Designing a nanobody against a cyanobacterial isopropylmalate/homocitrate/citramalate synthase

The target is an isopropylmalate/homocitrate/citramalate synthase from Cyanobacteriota, possibly just one domain of it: MKEREDFLHPRNRYYGDFTPENLAFNANLQEFAQKITYICSLETGGKISAEKAYKDIKMLWKDLKSSKKQLGIGQKPPSTEEQNSP

The starting nanobody, numbered sequentially along its chain, is: DVQLVESGGGSVQAGGSLRLSCAASGRTSSIFAMAWFRQAPGKEREFVVAIILSTGSTSYADSVKGRFTISVDNAKDTVYLQMNSLKPEDTAVYYCAAWAYGPSGRIDKVYWGLGTQVTVSS

The predicted pose of the binder on its target:
């Protein structure tokens, strides 16, 4: 449950543009990195197979890719007046 | 879907105070954080302050620390911005924003309000 608190005070300080979308994506990205490190530890320690580790990483990537798309990262931002229009 | 409605904007003399409100309505259960941004004429929108709704943890822009305070009414999904010691430089449209989890369990939703004008005269 500490992920939400880390959103404003991440373990690695964010130095990019403070837009809501960038902050959200950065939080997702830092969580992704932590989960990759954990999967690596499990596989290295023999707790999961290489195939399981690979599949788990694929799922994490799918989730990160979806969040990038939903947040519009890498797309032209709309004007401020248009962001809340139906 | 989520709607954000700001209120409390207006005109004050330098040194004065205002209190802004932002009420979230609709499917608010996935909102975990809210924030204020502001945009002065001819400038880019800039971060002011954000709060984690469940814990009250905050982050303030340096330009407002010690003068502005964010608070939350968890029962009403509403945040407040108490603005004290206002300066002409604080003149801007103030926008409420909210972050929410999407279906993937990741933070992939951002909502904006329509903004409320704050004008500080010298």
């Amino acid at each position: 449950m500490k992920e939400r608190e880390d959103f404003l005070h991440p373990r690695n300080r964010y130095y990019g543009d403070f837009t809501p979308e960038n902050l959200a994506f950065n939080a997702n990205l830092q969580e992704f990195a932590q989960k990759i490190t954990y999967i690596c530890s499990l596989e290295t320690g023999g707790k999961i197979s290489a195939e399981k580790a690979y599949k788990d990483i694929k799922m994490l990537w799918k989730d990160l890719k979806s969040s990038k798309k939903q947040l519009g990262i890498g797309q032209k931002p709309p004007s401020t007046e248009e962001q809340n229009s139906p | 879907d989520v709607q954000l409605v700001e209120s409390g904007g207006g005109s004050v003399q330098a040194g004065g105070s205002l209190r802004l409100s932002c009420a979230a309505s609709g499917r608010t259960s996935s909102i975990f954080a809210m924030a204020w941004f502001r945009q002065a004429p001819g400038k880019e929108r800039e971060f002011v302050v954000a709060i984690i709704l469940s814990t009250g943890s905050t982050s303030y822009a340096d330009s407002v620390k010690g003068r502005f305070t964010i608070s939350v009414d968890n029962a009403k999904d509403t945040v407040y911005l108490q603005m004290n010691s206002l300066k002409p430089e604080d003149t801007a449209v103030y926008y409420c924003a909210a972050w929410a989890y999407g279906p993937s369990g990741r933070i992939d939703k951002v909502y904006w309000g329509l903004g409320t004008q704050v004008t500080v005269s010298s």

All structures and binding effects here are computed estimates, which only experiments could confirm.

We begin with p.Phe32Trp, p.Ser57Leu and p.Trp99Leu, a combination expected to reduce affinity relative to the template, our best design so far. In the template, the binder's Phe32 in CDR1 rests against target Arg4 and Phe7. Trp99 in CDR3 touches target Phe7, Pro20 and Leu23 and hydrogen-bonds to the Pro20 backbone. Leu99 keeps only the Pro20 packing, Trp32 moves to target Ala27, and Leu57 settles against target His9. The binder shifts and loses packing on Phe7 and Leu8, which probably outweighs the new contacts.

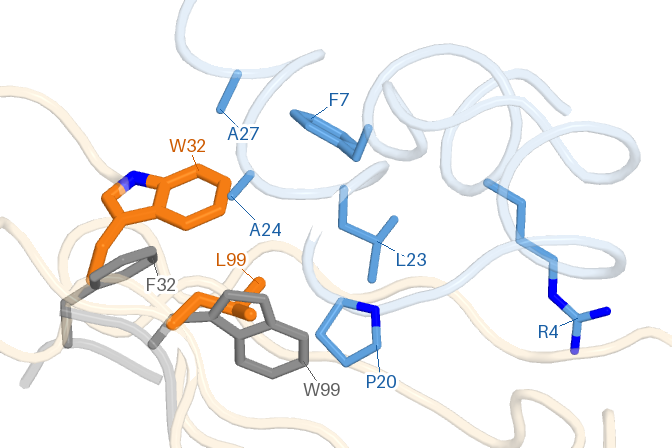
Binder substitutions p.Trp99Leu and p.Phe32Trp near target Arg4, Phe7, Pro20 and Leu23, with old side chains in gray, new ones in orange and target residues in blue. In every panel, a dashed line is a polar contact in that particular model; the text counts only contacts that most of the models share.

Pairing p.Phe32Asn with p.Ser57Leu is also expected to reduce affinity. No reliable binding arrangement emerges, so we can only reason from what is removed. A small, polar asparagine seems a poor stand-in for the ring that lies against target Arg4 and Phe7, although the CDR2 leucine could contribute too.

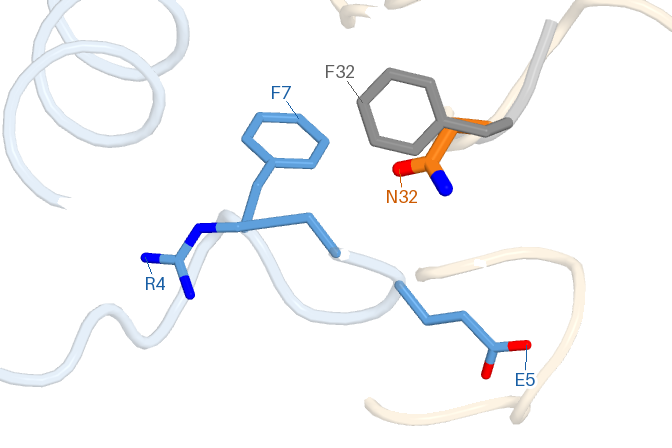
Binder p.Phe32Asn with target Arg4, Glu5 and Phe7.

Next come two CDR3 substitutions, p.Tyr101Pro and p.Arg106Lys, and these are expected to enhance affinity. Tyr101 only grazes target Arg4, whereas proline packs against it. Lys106 keeps the arginine's packing on target Asn28 and Asp63, adds Ser67, and trades a salt bridge with Asp63 for one with Glu31. It still sits near the target's positively charged Lys35. Closer packing at either position could explain the gain, and this design becomes the template.

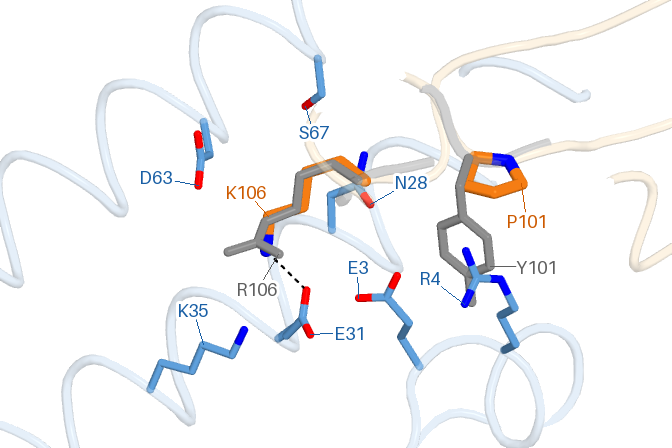
Binder p.Arg106Lys and p.Tyr101Pro with target Arg4, Asn28, Glu31, Lys35, Asp63 and Ser67.

With p.Lys106Tyr, p.Asp108Asn and p.Val110Gly, predicted affinity drops sharply. The binder cannot be placed with confidence. These substitutions give up the salt bridge to target Glu31, neutralize the aspartate beside target Ser67 and Gln70, and remove the side chain covering target Pro20 and Glu21. We cannot tell which matters most.

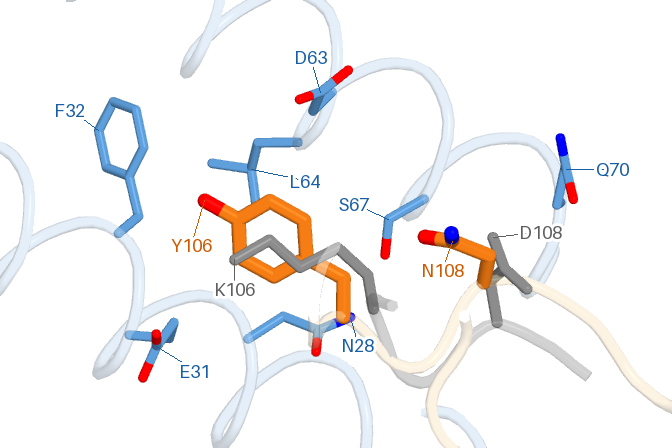
Binder p.Lys106Tyr and p.Asp108Asn with target Asn28, Glu31, Asp63, Ser67 and Gln70.

The design carrying p.Ser59Leu, p.Gly105Val and p.Ile107Pro is expected to reduce affinity greatly. Again there is no dependable model of the complex. In the template, binder Ser59 touches target Leu8, Gly105 skims Arg4, and Ile107 packs on Phe7 and Ala24 while its backbone hydrogen-bonds to Asn28. Proline lacks an amide hydrogen and valine is less flexible than glycine, so a distorted CDR3 is a plausible cause.

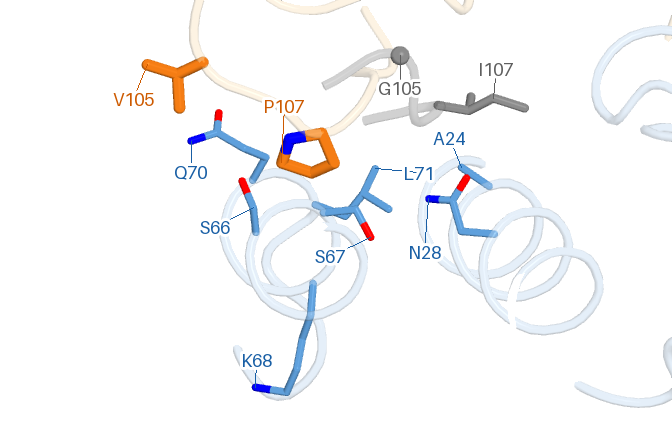
Binder p.Ile107Pro and p.Gly105Val, laid onto the template's pose, with target Ala24, Asn28, Ser67 and Gln70.

Now take p.Lys106Leu alone, which is expected to enhance affinity. Leucine keeps the packing on target Asn28, Asp63 and Ser67, while both the salt bridge to Glu31 and the like-charge encounter with Lys35 disappear. Binder Pro101 also lets go of target Arg4. The inference is that, amid these mixed charges, a neutral aliphatic side chain serves better than a positive one that must shed water and sit near Lys35. Leu106 joins the template.

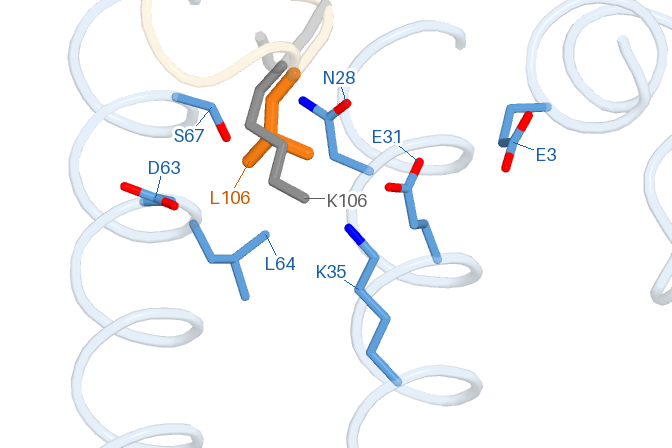
Binder p.Lys106Leu with target Asn28, Glu31, Lys35, Asp63 and Ser67.

A large loss of affinity is expected from p.Thr55Asp, p.Trp99Tyr and p.Ser104Asn. The binder's Thr55 hydrogen-bonds to target Glu5, but aspartate, which shares that glutamate's charge, finds no stable partner. Tyr99 leaves target Phe7 and Leu23 and loses the backbone hydrogen bond, lying instead on Pro20, Glu21 and Leu71. Asn104 scarcely reaches target Asp63, where serine packs. The binder adopts a different orientation, perhaps because several anchors weaken together.

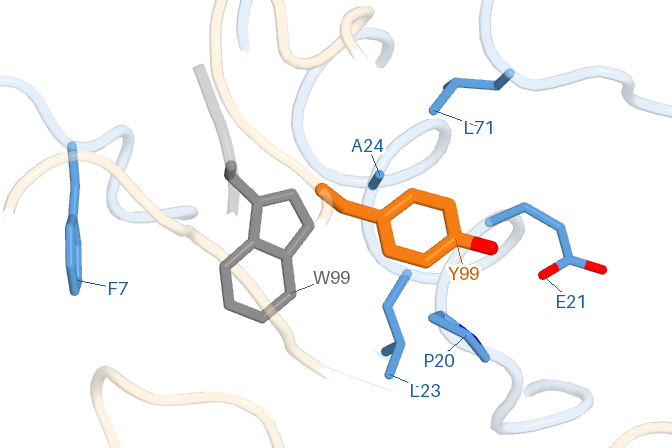
Binder p.Trp99Tyr with target Phe7, Pro20, Glu21, Leu23 and Leu71.

The single CDR2 substitution p.Ala50Lys is expected to reduce affinity. Alanine sits against target Leu8. Lysine keeps that contact, packs on Phe7 and even hydrogen-bonds to its backbone. However, binder Ser57 and Thr58 lose their hydrogen bonds to target His9, and Trp99 loses Leu23. A long, charged side chain apparently fits this hydrophobic spot only at its neighbors' expense.

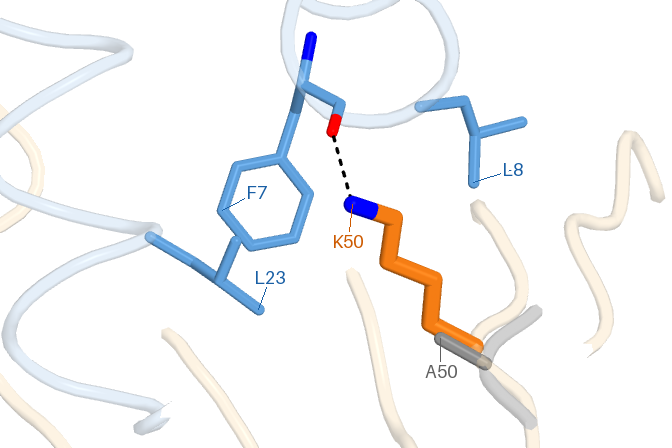
Binder p.Ala50Lys with target Phe7, Leu8 and Leu23.

Together, p.Thr58Arg, p.Ser59Leu and p.Val110Tyr are expected to enhance affinity. Arg58 retains threonine's backbone hydrogen bond to target His9, with no evident role for its side chain. Leu59 extends serine's contact with target Leu8 to His9 and Phe18. Val110 touches only target Pro20 in this template, whereas tyrosine spans Pro20, Glu21 and Leu71. Broader packing at both sites is the likely benefit, though we cannot divide the credit. Leu59 is evidently tolerated, pointing to the CDR3 substitutions in its earlier combination. All three enter the template.

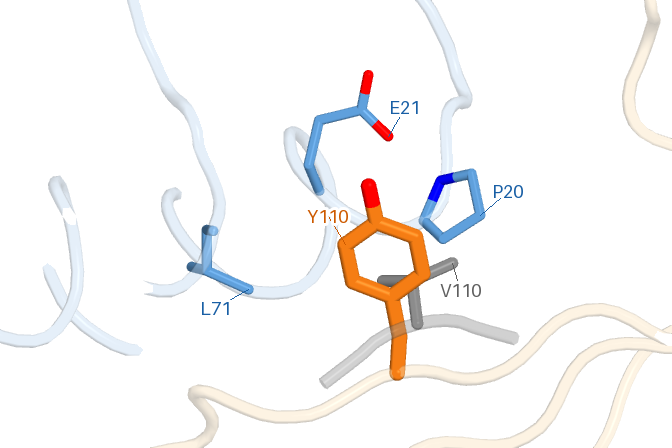
Binder p.Val110Tyr with target Pro20, Glu21 and Leu71.

We then try p.Ile52Ala with p.Tyr110Asn, and expected affinity falls steeply. In CDR2, Ile52 covers target Phe7 and Leu8, while alanine reaches only Phe7. Asn110 gives up the tyrosine's contacts and merely brushes target Gln70. The binder shifts, pulling its Leu59 away from target Leu8 and His9. Shrinking both side chains probably leaves too little nonpolar surface to hold it in place.

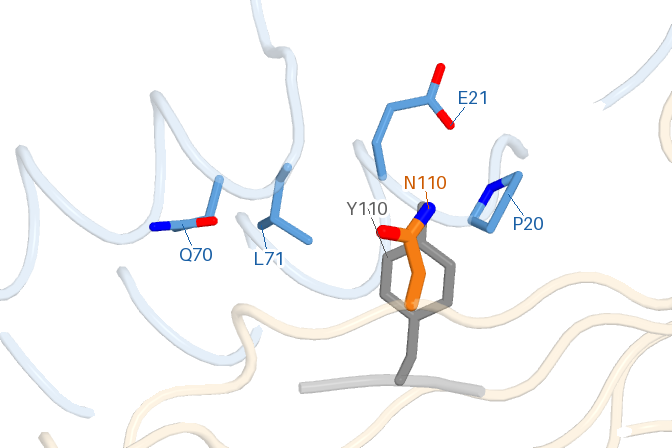
Binder p.Tyr110Asn with target Pro20, Glu21, Gln70 and Leu71.

For p.Ser29Asp with p.Tyr110His, the prediction is much weaker binding. The binder's position becomes uncertain. Its Ser29 in CDR1 has no lasting target contact to lose, so suspicion falls on histidine, which is smaller and more polar than the tyrosine covering target Pro20 and Leu71. An indirect effect of the added negative charge remains possible.

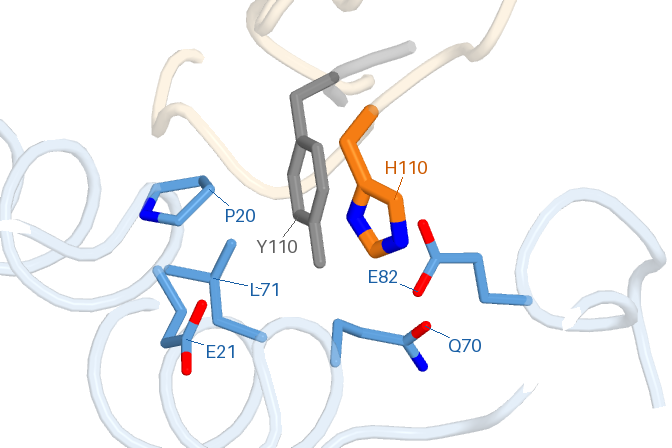
Binder p.Tyr110His with target Pro20, Glu21, Gln70 and Leu71.

The pair p.Ile31Thr and p.Ser57Ala is expected to reduce affinity substantially. Binder position 31 makes no persistent target contact before or after. Alanine, lacking serine's hydroxyl, loses the hydrogen bond to target His9. The binder moves, and the backbone hydrogen bond from its Gly105 to target Arg4 goes too. The hydroxyl may help fix the orientation, but these contacts do not fully explain so large a loss.

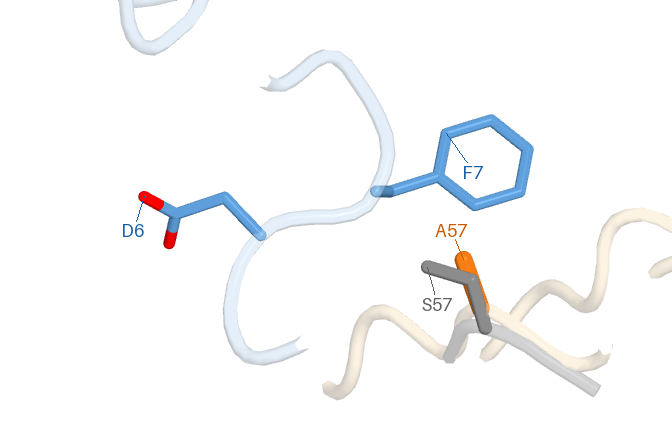
Binder p.Ser57Ala with target Asp6 and Phe7, the old binder laid onto the new pose.

Combining p.Trp99Tyr with p.Tyr110Lys is expected to reduce affinity. Both new side chains engage target Glu21, the tyrosine through a hydrogen bond and the lysine through a salt bridge. Yet position 99 loses target Phe7, Leu23 and the bond to the Pro20 backbone, position 110 loses its packing, and the binder docks differently. Polar contacts with Glu21 seem insufficient to repay that loss.

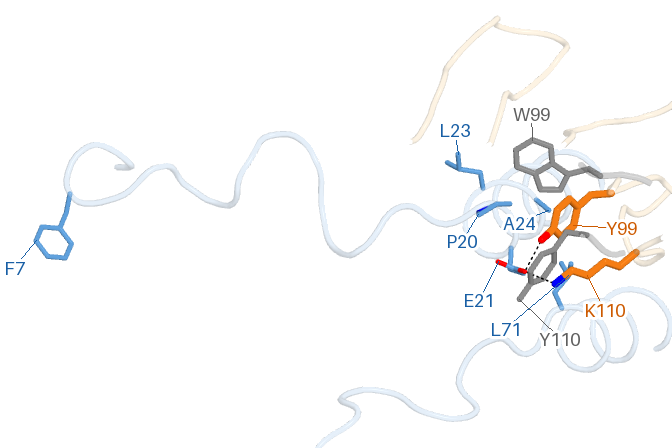
Binder p.Trp99Tyr and p.Tyr110Lys with target Phe7, Pro20, Glu21, Leu23 and Leu71.

A major reduction in affinity is expected with p.Ser29Gly, p.Leu106Lys and p.Tyr110Lys. No convincing complex is modelled. Binder Ser29 has no regular target partner, but the lysines replace side chains packed against target Asn28, Asp63 and Ser67 on one hand and Pro20, Glu21 and Leu71 on the other. The result fits the earlier preference for leucine at 106, without isolating it.

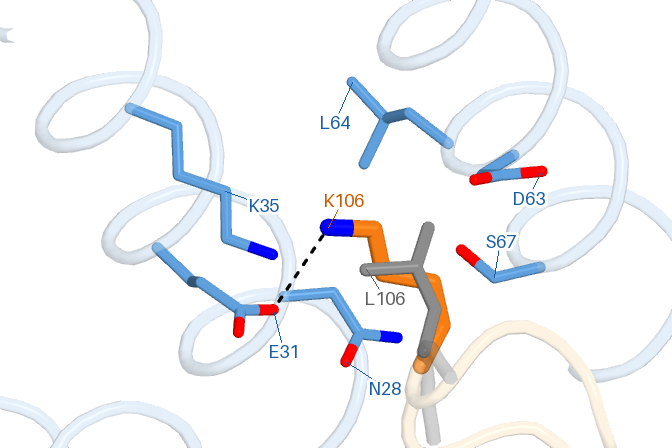
Binder p.Leu106Lys with target Asn28, Glu31, Lys35, Asp63 and Ser67.

Introducing p.Ile52Thr and p.Gly105Tyr is expected to reduce affinity. Tyr105 exchanges glycine's backbone hydrogen bond to target Arg4 for packing on Glu31, Lys35, Leu60 and Asp63, and its CDR3 neighbors gain contacts with target Leu64 and Ser67. Meanwhile, Thr52 loses isoleucine's hold on target Phe7 and Leu8, and binder Leu59 also leaves Leu8. The extra CDR3 contacts apparently cannot offset what is lost around the target's N-terminal segment.

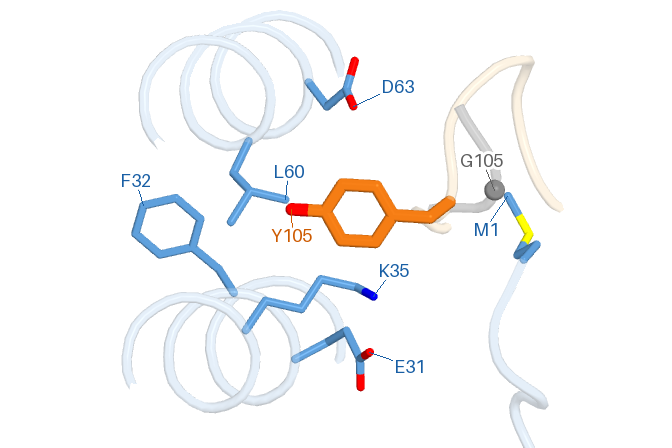
Binder p.Gly105Tyr with target Glu31, Lys35, Leu60 and Asp63.

Affinity is expected to fall markedly with p.Phe32Tyr and p.Thr55Asp. Tyr32 abandons target Arg4 and Phe7 and only just reaches Leu8, while Asp55 loses threonine's faint contact with target Glu5. As the binder shifts, its Phe47 gains target Leu23, but its Ala50, Arg58 and Leu59 lose contacts at target Leu8 and His9. Either a poorly accommodated hydroxyl or repulsion from Glu5 could be responsible.

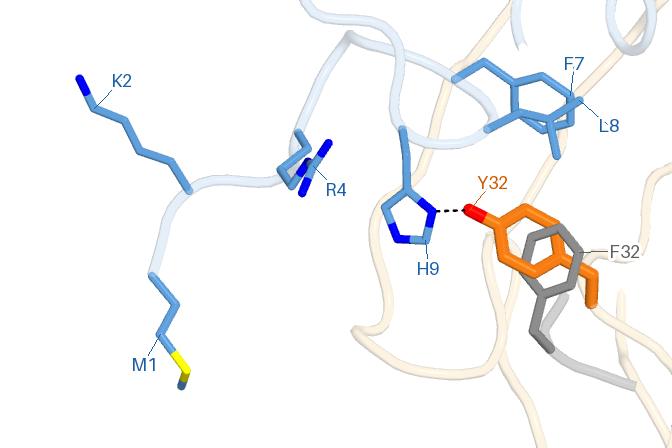
Binder p.Phe32Tyr with target Arg4, Phe7, Leu8 and His9.

On its own, p.Trp99Phe is expected to reduce affinity drastically. Phenylalanine touches target Pro20 and Ala24 but misses Phe7 and Leu23, and it has no indole NH to offer the Pro20 backbone. The binder slips, separating its Phe32 from target Arg4 and Phe7 and its Ala50 from Leu8, despite new contacts with target Glu21, Leu23 and Leu64. This isolated substitution suggests that tryptophan's shape and hydrogen bond organize the interface, consistent with the leucine and tyrosine designs.

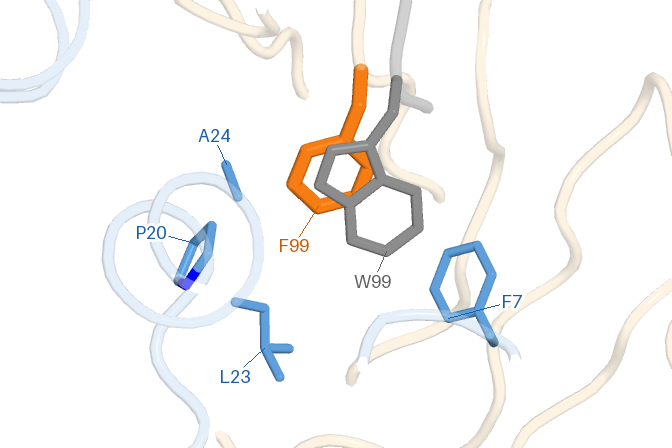
Binder p.Trp99Phe with target Phe7, Pro20, Leu23 and Ala24.

The best design overall carries p.Thr58Arg, p.Ser59Leu, p.Tyr101Pro, p.Arg106Leu and p.Val110Tyr. It is expected to bind far more strongly than the starting nanobody, and its interface is modelled with confidence.

Its sequence is: DVQLVESGGGSVQAGGSLRLSCAASGRTSSIFAMAWFRQAPGKEREFVVAIILSTGSRLYADSVKGRFTISVDNAKDTVYLQMNSLKPEDTAVYYCAAWAPGPSGLIDKYYWGLGTQVTVSS

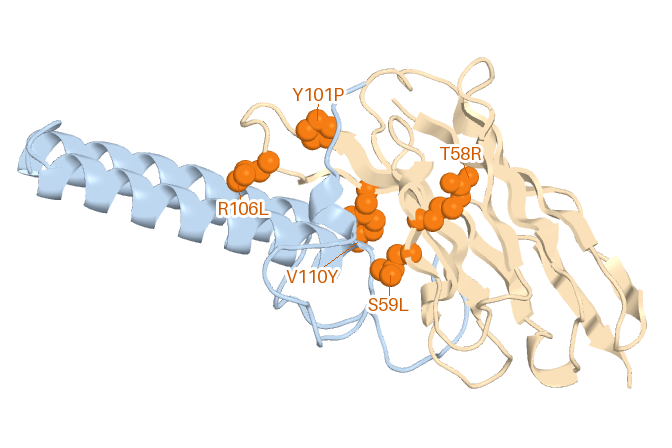
The whole final complex, with the target in pale blue, the binder in pale orange and side chains that differ from the start as orange spheres.

So what does this target want? The predictions favor nonpolar coverage of its Phe7, Leu8, Phe18, Pro20 and Leu23. On the binder, that means tryptophan at 99, a small residue at 50 and leucine at 106, the preferences supported by single substitutions. Combined substitutions also point to phenylalanine at 32, aliphatic side chains at 52, 59 and 107, and tyrosine at 110. Framework Phe37, Phe47 and Trp112 cover target Phe18 to Pro20, though they remain untested. Hydrogen bonds from binder Ser57 and the backbones of 58, 105 and 107 to target His9, Arg4 and Asn28 appear worth preserving.

The predictions argue against smaller rings at 99, lysine at 50 and positive charge at 106. Less directly, they disfavor aspartate at 55, proline at 107 and small or charged residues at 110. Above all, they favor adding packing while keeping the hold on target Phe7, Leu8 and His9, since new contacts elsewhere repeatedly fail to make up for loosening it.